How does a protein hold on to a patch where oily and charged groups sit side by side? This site on a bacterial metallothionein mixes aromatic rings and a leucine with arginines and acidic residues. Covering nonpolar surface usually pays, while burying an unpartnered charge usually costs, and an 86-residue minibinder has to balance the two.

Target sequence: MDNIELESELTCPECGHQVVETMPVDRCQFYYECEGCGALLRPKPGDCCVFCSFGTVPCPPIQQARAEGREGGCCS

Starting binder: SPIFMSKEDLDIFLDQTRILFKKKKISEETFKENENSFRKDAGEDGIYLSKQHQSTIEVFYRMFKKHGVVISESIRKFVRENLGLN

In silico complex, binder last:
Amino acid sequence: MDNIELESELTCPECGHQVVETMPVDRCQFYYECEGCGALLRPKPGDCCVFCSFGTVPCPPIQQARAEGREGGCCS
Amino acid sequence: SPIFMSKEDLDIFLDQTRILFKKKKISEETFKENENSFRKDAGEDGIYLSKQHQSTIEVFYRMFKKHGVVISESIRKFVRENLGLN
């Protein structure tokens, strides 16, 4: 069985606020509103979701692709 | 099966995101980026929503509620029936 991690700790690049979020299993999240400062975060260039850019683990679709031996794919 | 959003609902949704920009909750760059992302994938009658677009609608729907953007009844119905949100 695949061991997909669903919790990720996001760190806001604007204010440093940290929060543990449960990531969508089958969706990529491109925008995220920081609860600390209100900034609407978007992924770094080359990433397709905020969890890949600012979280502690990749988003679930990327984790699934790696578990299946595929290179990372865009979540959309 | 894929989730389809009509052109009318897409126009309404994007108009509501413009209100977030007018309220200074998102930047002009973010508003235009999001509008372009949806419209480039839309056809004449609407859009089949990608997983990323579905997540984006959820984020903006929560922002509409949080920041006092009046949400049209058609968008409330769409989100409830298709995305499972209240």
């Amino acid at each position: 069985m695949d061991n997909i991690e669903l919790e990720s700790e996001l760190t806001c690049p604007e204010c440093g606020h940290q929060v543990v979020e449960t990531m969508p299993v089958d969706r990529c999240q491109f925008y995220y509103e920081c609860e600390g400062c209100g900034a609407l975060l978007r992924p770094k260039p080359g990433d397709c979701c905020v969890f890949c850019s600012f979280g502690t683990v990749p988003c679930p679709p990327i984790q699934q692709a790696r578990a299946e031996g595929r290179e990372g794919g865009c979540c959309s | 099966s894929p989730i389809f959003m009509s052109k009318e609902d897409l126009d309404i949704f994007l108009d509501q995101t413009r209100i977030l920009f007018k309220k200074k909750k998102i930047s002009e760059e973010t508003f235009k980026e999001n509008e372009n992302s949806f419209r480039k994938d839309a056809g004449e009658d609407g859009i089949y929503l990608s997983k990323q677009h579905q997540s984006t609608i959820e984020v903006f729907y929560r922002m509409f509620k949080k920041h006092g953007v009046v949400i049209s009844e058609s968008i409330r119905k769409f989100v409830r029936e298709n995305l499972g949100l209240n």

The structures and binding changes described here are a computational model's predictions, not experimental observations. Each candidate is made from the best design so far, called the baseline, and compared with it. Substitutions are always in the binder, and target residues are marked as such.

## Candidate 1: Two tyrosines

Problem: Ser55Tyr and Lys66Tyr both lie in helix 3. Ser55 grazes target Arg27, Cys28 and Gln29, while Lys66 packs against target Glu33 and forms a salt bridge with it. If the budget covers only predicted improvements, does this pair qualify?

Solution: It doesn't; predicted binding falls steeply. The model cannot place the binder with confidence, so the new contacts are unknown. Crowding at position 55 and the loss of a charge pair are both plausible causes.

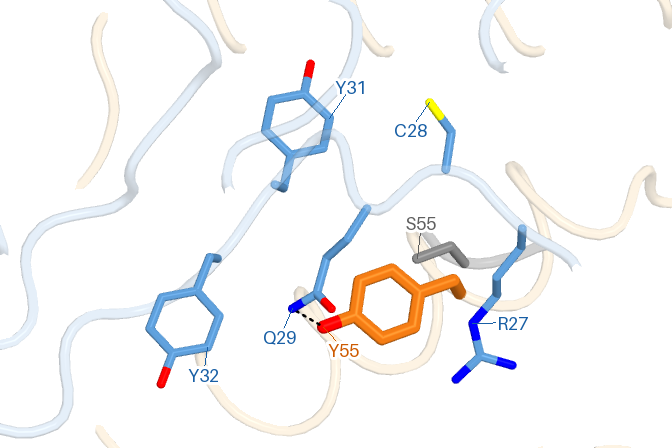
Ser55Tyr near target Arg27, Cys28, Gln29, Tyr31 and Tyr32, with the old side chain gray, the new one orange and target residues blue. Dashes in these pictures mark polar contacts in a single prediction; the discussion ignores those that don't recur across predictions.

## Candidate 2: Methionine and histidine

Problem: Glu29Met replaces a helix 2 salt bridge partner of target Arg42, and Met63His replaces a helix 3 residue resting on target Glu33. Do they give better predicted affinity than the baseline?

Solution: No, computed affinity is poorer, and no reliable binding arrangement emerges. Methionine cannot pair with arginine's charge, and histidine is less flexible than methionine, so either substitution could be responsible.

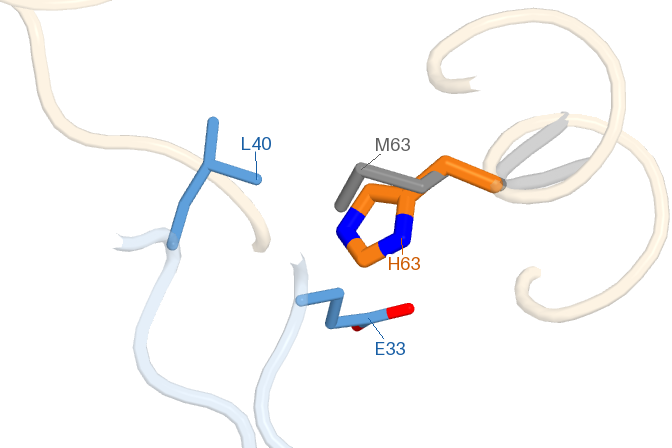
Met63His, with the variant laid onto the earlier design's pose, beside target Glu33 and Leu40.

## Candidate 3: The loop and helix 3

Problem: Ile26Val trims a loop residue that lies against target Leu40, and Thr56Leu enlarges a helix 3 residue touching target Tyr31. Is modelled binding gained or reduced?

Solution: Neither; the prediction is about unchanged, and the starting design stays. Leu56 reaches target Phe30 as well as Tyr31, while Val26 only brushes target Leu40. Binder Phe21 and Lys24 pick up contacts as helix 2 gives some up, so gains and losses may cancel.

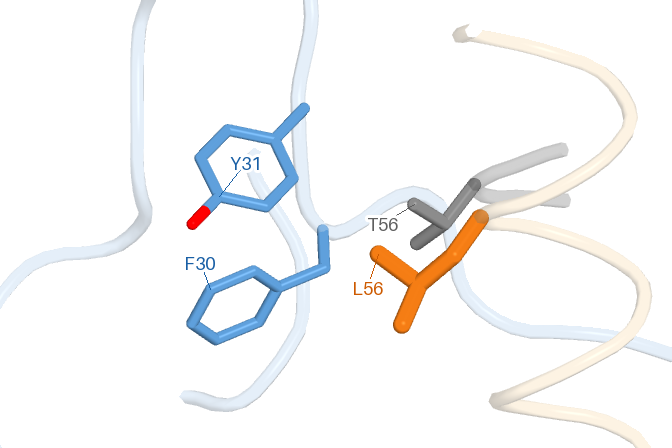
Thr56Leu beside target Phe30 and Tyr31.

## Candidate 4: Aspartate and phenylalanine

Problem: In helix 3, Glu58 forms a salt bridge with target Arg27, and His67 hydrogen-bonds to target Glu33. Do Glu58Asp and His67Phe sacrifice predicted binding strength?

Solution: Yes, the model expects weaker binding and leaves the pose uncertain. Aspartate keeps the charge but shortens its reach, and phenylalanine cannot supply histidine's hydrogen bond. Either could explain the loss.

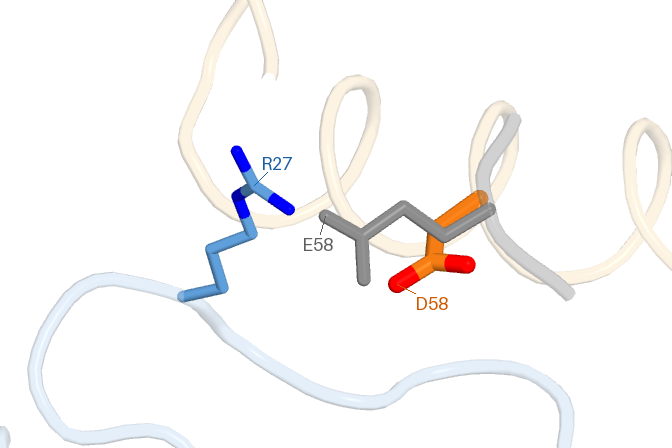
Glu58Asp beside target Arg27.

## Candidate 5: Two lysines

Problem: Lys51Glu reverses the charge of a helix 3 residue that pairs with target Asp26 and leans on target Arg27. Lys66Arg alters the salt bridge partner of target Glu33. Does the pair favor or disfavor modelled binding?

Solution: It disfavors binding in the model, with no dependable structure to inspect. Repulsion between Glu51 and target Asp26 is a natural suspect, though the arginine's effect cannot be separated out.

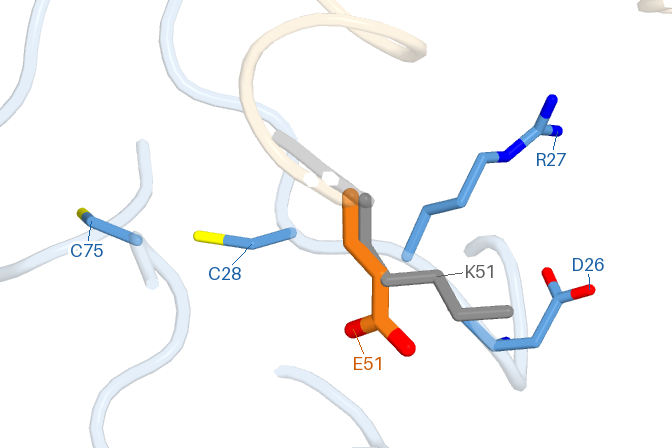
Lys51Glu near target Asp26, Arg27, Cys28 and Cys75.

## Candidate 6: Two polar residues in helix 2

Problem: Thr30Ile and Asn34Leu put hydrocarbons in place of two polar side chains that rest against target Tyr31. Does this candidate earn a place in a budget reserved for predicted gains?

Solution: It does; predicted binding goes up, and both substitutions enter the baseline. Ile30 touches target Tyr31, Leu40 and Arg42, whereas Leu34 only skims the tyrosine. Broader nonpolar coverage probably helps, although neither substitution is tested alone.

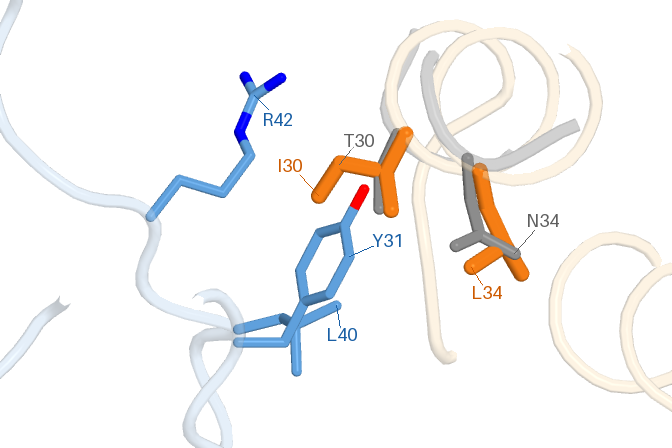
Thr30Ile and Asn34Leu with target Tyr31, Leu40 and Arg42.

## Candidate 7: One smaller, one larger

Problem: Ile26Val shortens the loop residue on target Leu40, and Val59Phe enlarges a helix 3 residue touching target Gln29 and Tyr31. Is the expected affinity better than the baseline's?

Solution: Yes, predicted affinity is better, and both are carried forward. Val26 still meets target Leu40, and Phe59 spans target Tyr31, Tyr32 and Leu40. Binder Phe21 now reaches that leucine too, while Lys24 engages target Glu33 and Gly38. Helix 2 loses some contacts, including the bridge from Glu29 to target Arg42. The benefit may come from this overall rearrangement, and cannot be assigned to one substitution.

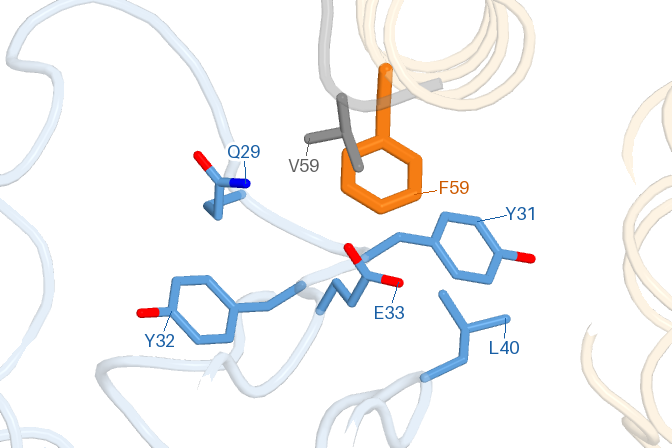
Val59Phe among target Gln29, Tyr31, Tyr32, Glu33 and Leu40.

## Candidate 8: Helices 1 and 4

Problem: Lys24, in helix 1, forms a salt bridge with target Glu33 and a hydrogen bond to the backbone of target Gly38. Arg80, in helix 4, has no lasting target contact. Is predicted binding gained or reduced with Lys24Leu and Arg80Lys?

Solution: Neither; it is computed to be about level, so the baseline stands. Neither new residue holds on to the target. The lysine's bonds appear dispensable, perhaps because binder Lys66 and His67 can also partner that glutamate.

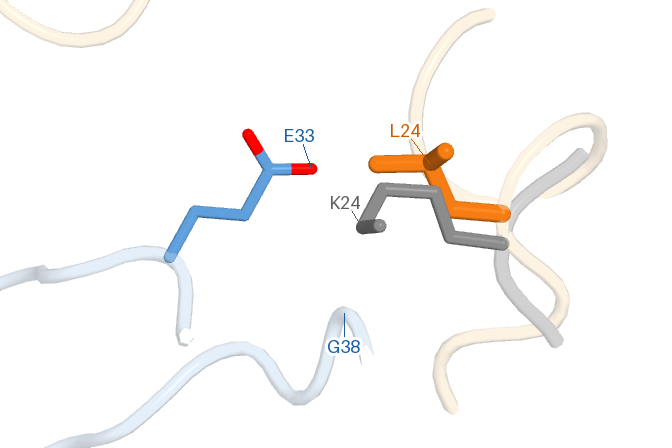
Lys24Leu near target Glu33 and Gly38.

## Candidate 9: Arginine and leucine

Problem: Lys24Arg changes the residue bonded to target Glu33 and Gly38, and Val26Leu lengthens the one against target Leu40. Do they cost any modelled binding strength?

Solution: No, predicted strength is roughly preserved, though neither is adopted. Arg24 keeps the salt bridge without the backbone hydrogen bond, and Leu26 still covers target Leu40. Similar chemistry seems to do a similar job.

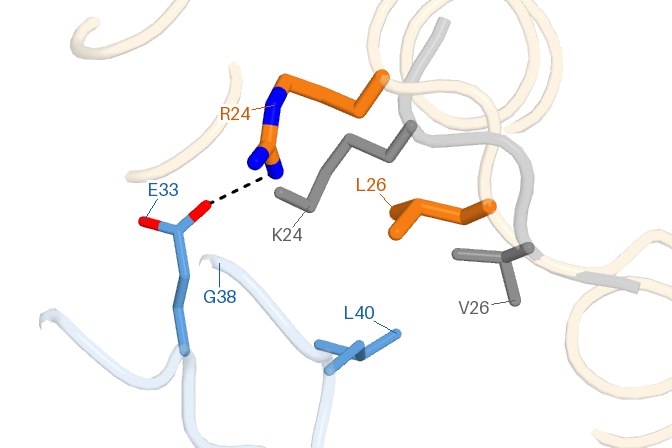
Lys24Arg and Val26Leu with target Glu33, Gly38 and Leu40.

## Candidate 10: Serine in helix 2

Problem: Lys40Ser removes a positive charge from a binder position with no persistent target contact. Does the model count that for or against binding?

Solution: Neither, it seems, and the baseline is unchanged. Serine also stays out of the interface, which probably explains the flat prediction.

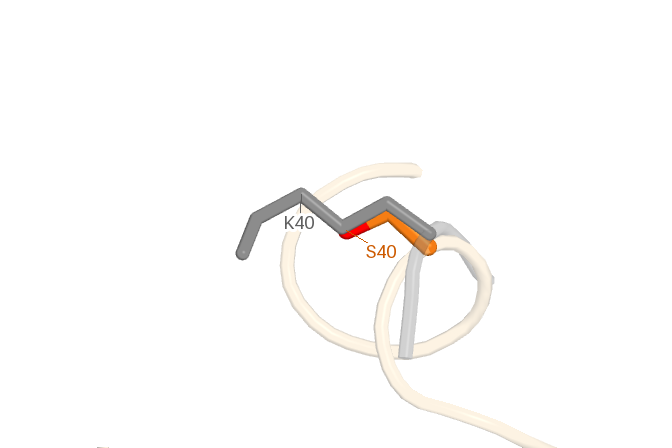
Lys40Ser, with no target residue close enough to draw.

## Candidate 11: Two smaller side chains

Problem: In the current baseline, Leu34 in helix 2 and Phe60 in helix 3 both press against target Tyr31. With funds only for predicted improvements, do Leu34Val and Phe60Ala make the cut?

Solution: They don't; computed binding drops sharply. Val34 still touches the tyrosine, but Ala60 loses hold of the target, and extra packing between Lys24 and target Glu33 does not compensate. Removing the phenyl ring probably leaves a hollow in the nonpolar center of the interface.

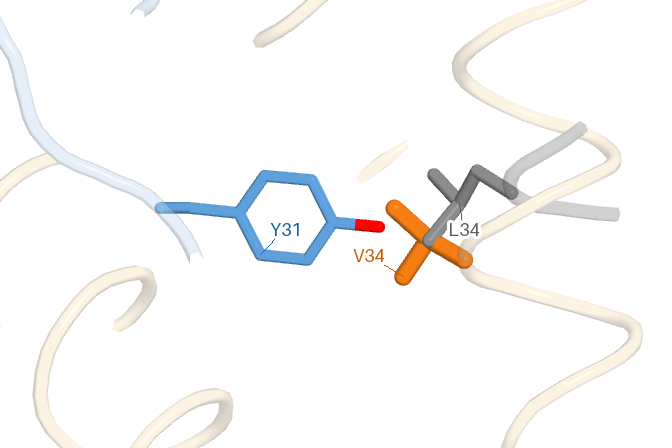
Leu34Val beside target Tyr31.

## Candidate 12: The loop alone

Problem: Val26Ile restores the starting residue where valine now sits against target Leu40. Does it improve on the baseline's predicted affinity?

Solution: No, modelled affinity is about equal, and valine stays. Isoleucine contacts the same leucine. Together with candidate 9, this suggests that the position accepts several branched hydrocarbons.

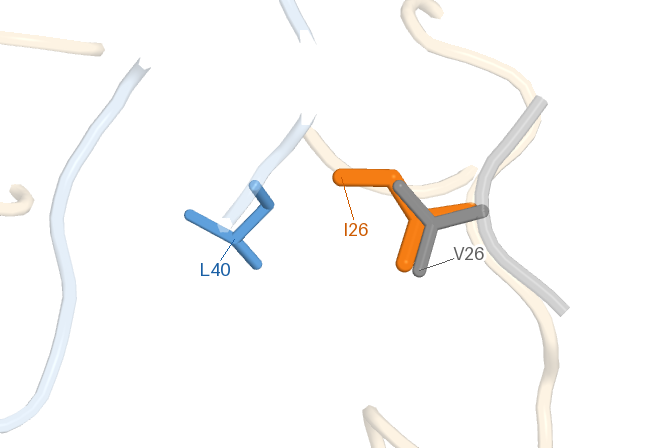
Val26Ile beside target Leu40.

## Candidate 13: Helices 2 and 4

Problem: Asp41His in helix 2 and Arg80Lys in helix 4 change residues that have no stable contact with the target. Does predicted binding rise or fall?

Solution: Neither; the prediction hardly moves, and the pair is set aside. His41 and Lys80 do not engage the target either, so the interface presumably feels little difference.

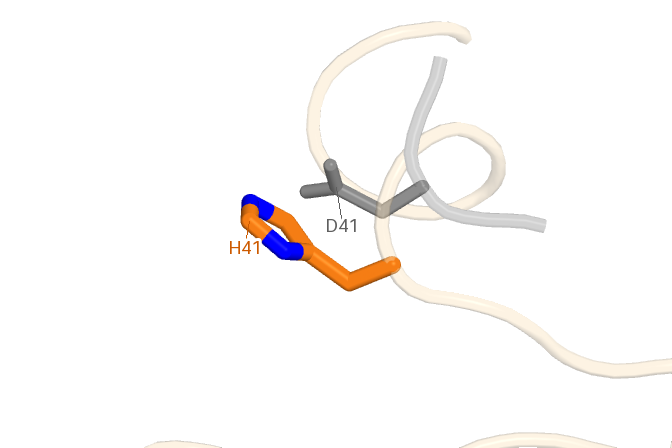
Asp41His, with no target residue near enough to show.

## Candidate 14: From acid to aromatic

Problem: The binder's own Glu33, in helix 2, forms a salt bridge with target Arg42. Does Glu33Tyr sacrifice computed binding strength?

Solution: No, predicted strength holds about steady, and the baseline keeps its glutamate. Tyr33 gives up the bridge and settles against target Phe30. Aromatic packing may repay roughly what the charge pair provided.

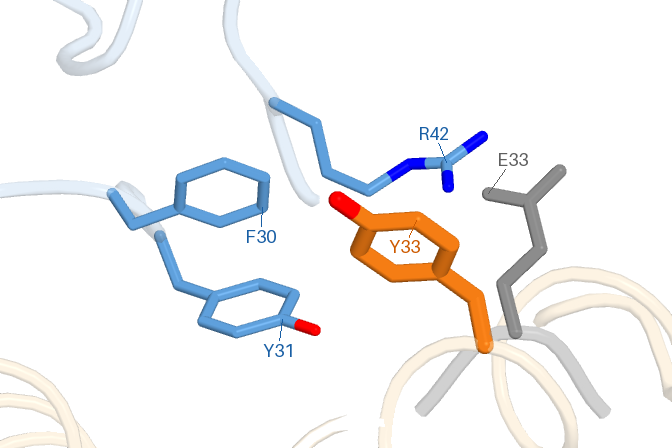
Binder Glu33Tyr with target Phe30, Tyr31 and Arg42.

## Candidate 15: Neighbors in helix 2

Problem: Glu33Asp shortens the binder's partner for target Arg42, and Leu34Trp enlarges the residue lying on target Tyr31. Is binding predicted to be favored or disfavored?

Solution: The model strongly disfavors it. Asp33 has no sustained contact, Trp34 hydrogen-bonds to target Tyr31 in place of leucine's packing, and Lys24 adds packing against target Glu33. Candidate 14 tolerates losing the bridge, but gains a contact in exchange. Here the loss goes unrepaid, and the bulky indole may also fit poorly.

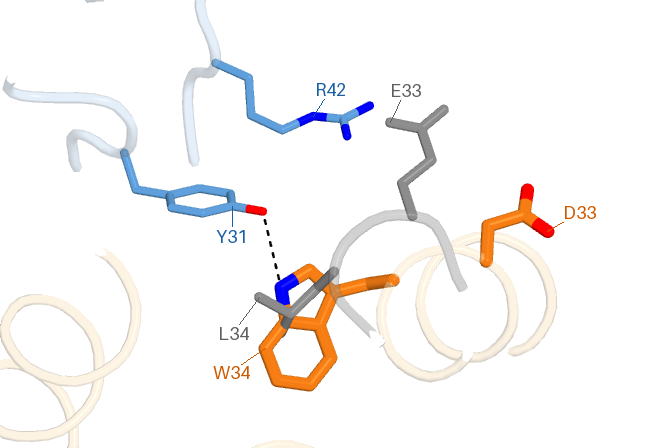
Leu34Trp and Glu33Asp near target Tyr31 and Arg42.

## Candidate 16: Valine and isoleucine

Problem: Leu34Val in helix 2 and Thr56Ile in helix 3 alter two residues nestled against target Tyr31. Would a budget limited to predicted gains cover them?

Solution: It wouldn't; computed binding is flat. Both new residues keep touching the tyrosine, and binder Glu33 gains a hydrogen bond to it. Valine's apparent acceptability here strengthens the suspicion that Phe60Ala drives the loss in candidate 11.

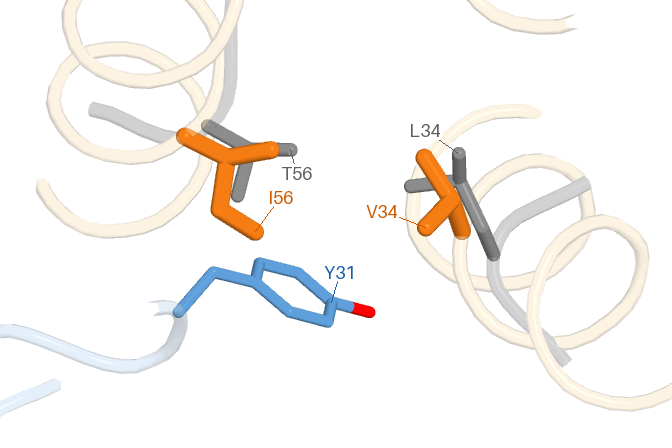
Leu34Val and Thr56Ile around target Tyr31.

## Candidate 17: Two rings

Problem: Phe21 in helix 1 rests on target Leu40, and His67 in helix 3 hydrogen-bonds to target Glu33. Do Phe21Met and His67Ser offer better modelled affinity than the baseline?

Solution: No, predicted affinity is poorer. Met21 scarcely reaches the leucine, and Ser67 makes no lasting contact. Either loss could matter, though this is the second weaker prediction that involves replacing His67.

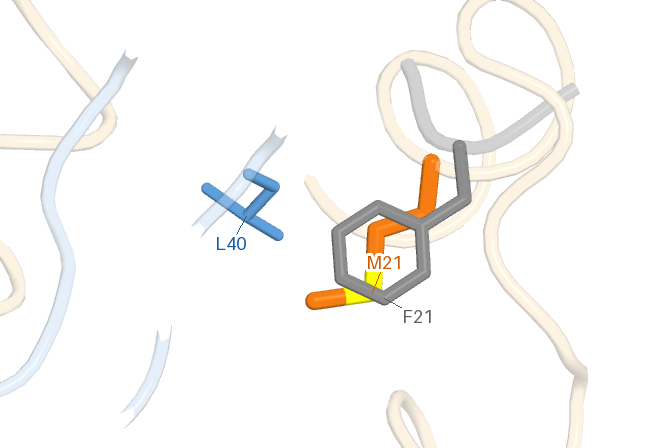
Phe21Met beside target Leu40.

## Candidate 18: Position 59 alone

Problem: Phe59Val returns this helix 3 position to its starting residue, removing a ring that contacts target Tyr31, Tyr32 and Leu40. Is computed binding gained or reduced?

Solution: Predicted binding is gained, and this becomes the baseline. Val59 sits against target Gln29 and Tyr31. Binder Lys51 regains its salt bridge to target Asp26 and its packing against target Arg27, while Phe60 again reaches target Leu40. The smaller residue may let helix 3 seat better, so candidate 7 may have improved despite its phenylalanine.

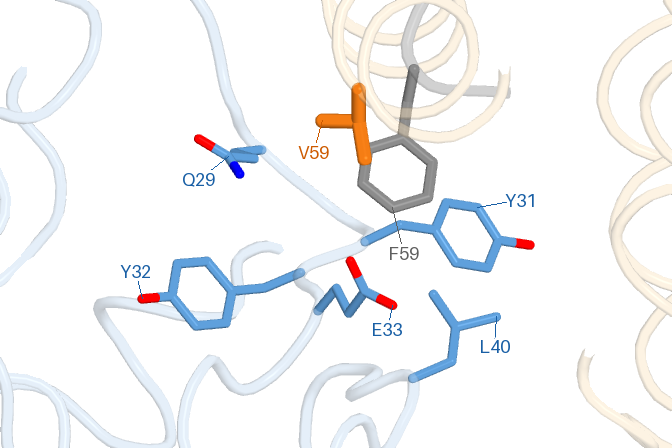
Phe59Val among target Gln29, Tyr31, Tyr32, Glu33 and Leu40.

## What the target wants

Candidate 18 is the best design overall, and is predicted to bind far better than the start.

Final binder: SPIFMSKEDLDIFLDQTRILFKKKKVSEEIFKELENSFRKDAGEDGIYLSKQHQSTIEVFYRMFKKHGVVISESIRKFVRENLGLN

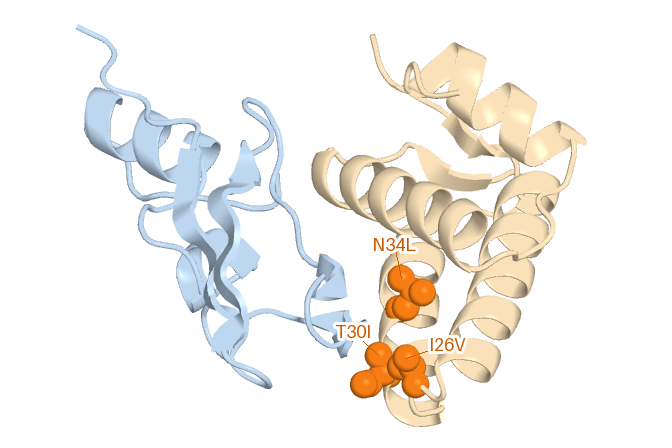
The whole final complex, with the target pale blue, the binder pale orange and the side chains that differ from the start as orange spheres.

Three substitutions survive: Ile26Val, Thr30Ile and Asn34Leu. Val26 is all that separates this design from candidate 6, yet it shows no advantage over isoleucine in candidate 12. Its value may depend on the residue at position 59, but the contacts do not settle this.

The predictions favor a fitted nonpolar surface over target Tyr31 and Leu40. Binder Phe60 touches both and appears to need its large ring. Phe21 and a branched hydrocarbon at position 26 cover the leucine, while modest side chains at 34, 56 and 59 surround the tyrosine. Ile30 and Leu34 together outperform their polar predecessors, and valine beats phenylalanine at 59.

Around that center, the predictions favor keeping helix 3's polar partners: Lys51 for target Asp26, Glu58 for target Arg27, and Lys66 and His67 for target Glu33, with Met63 packed alongside. Every candidate that alters one fares worse, although each carries two substitutions. Binder position 24 is more forgiving, position 33 accepts glutamate or tyrosine, and the changes tried at 40, 41 and 80 make little difference.

The model's likely warnings are against hollowing out position 60, forcing large rings into 34, 55 or 59, and shortening, removing or reversing the polar groups with which helix 3 meets the target's charges.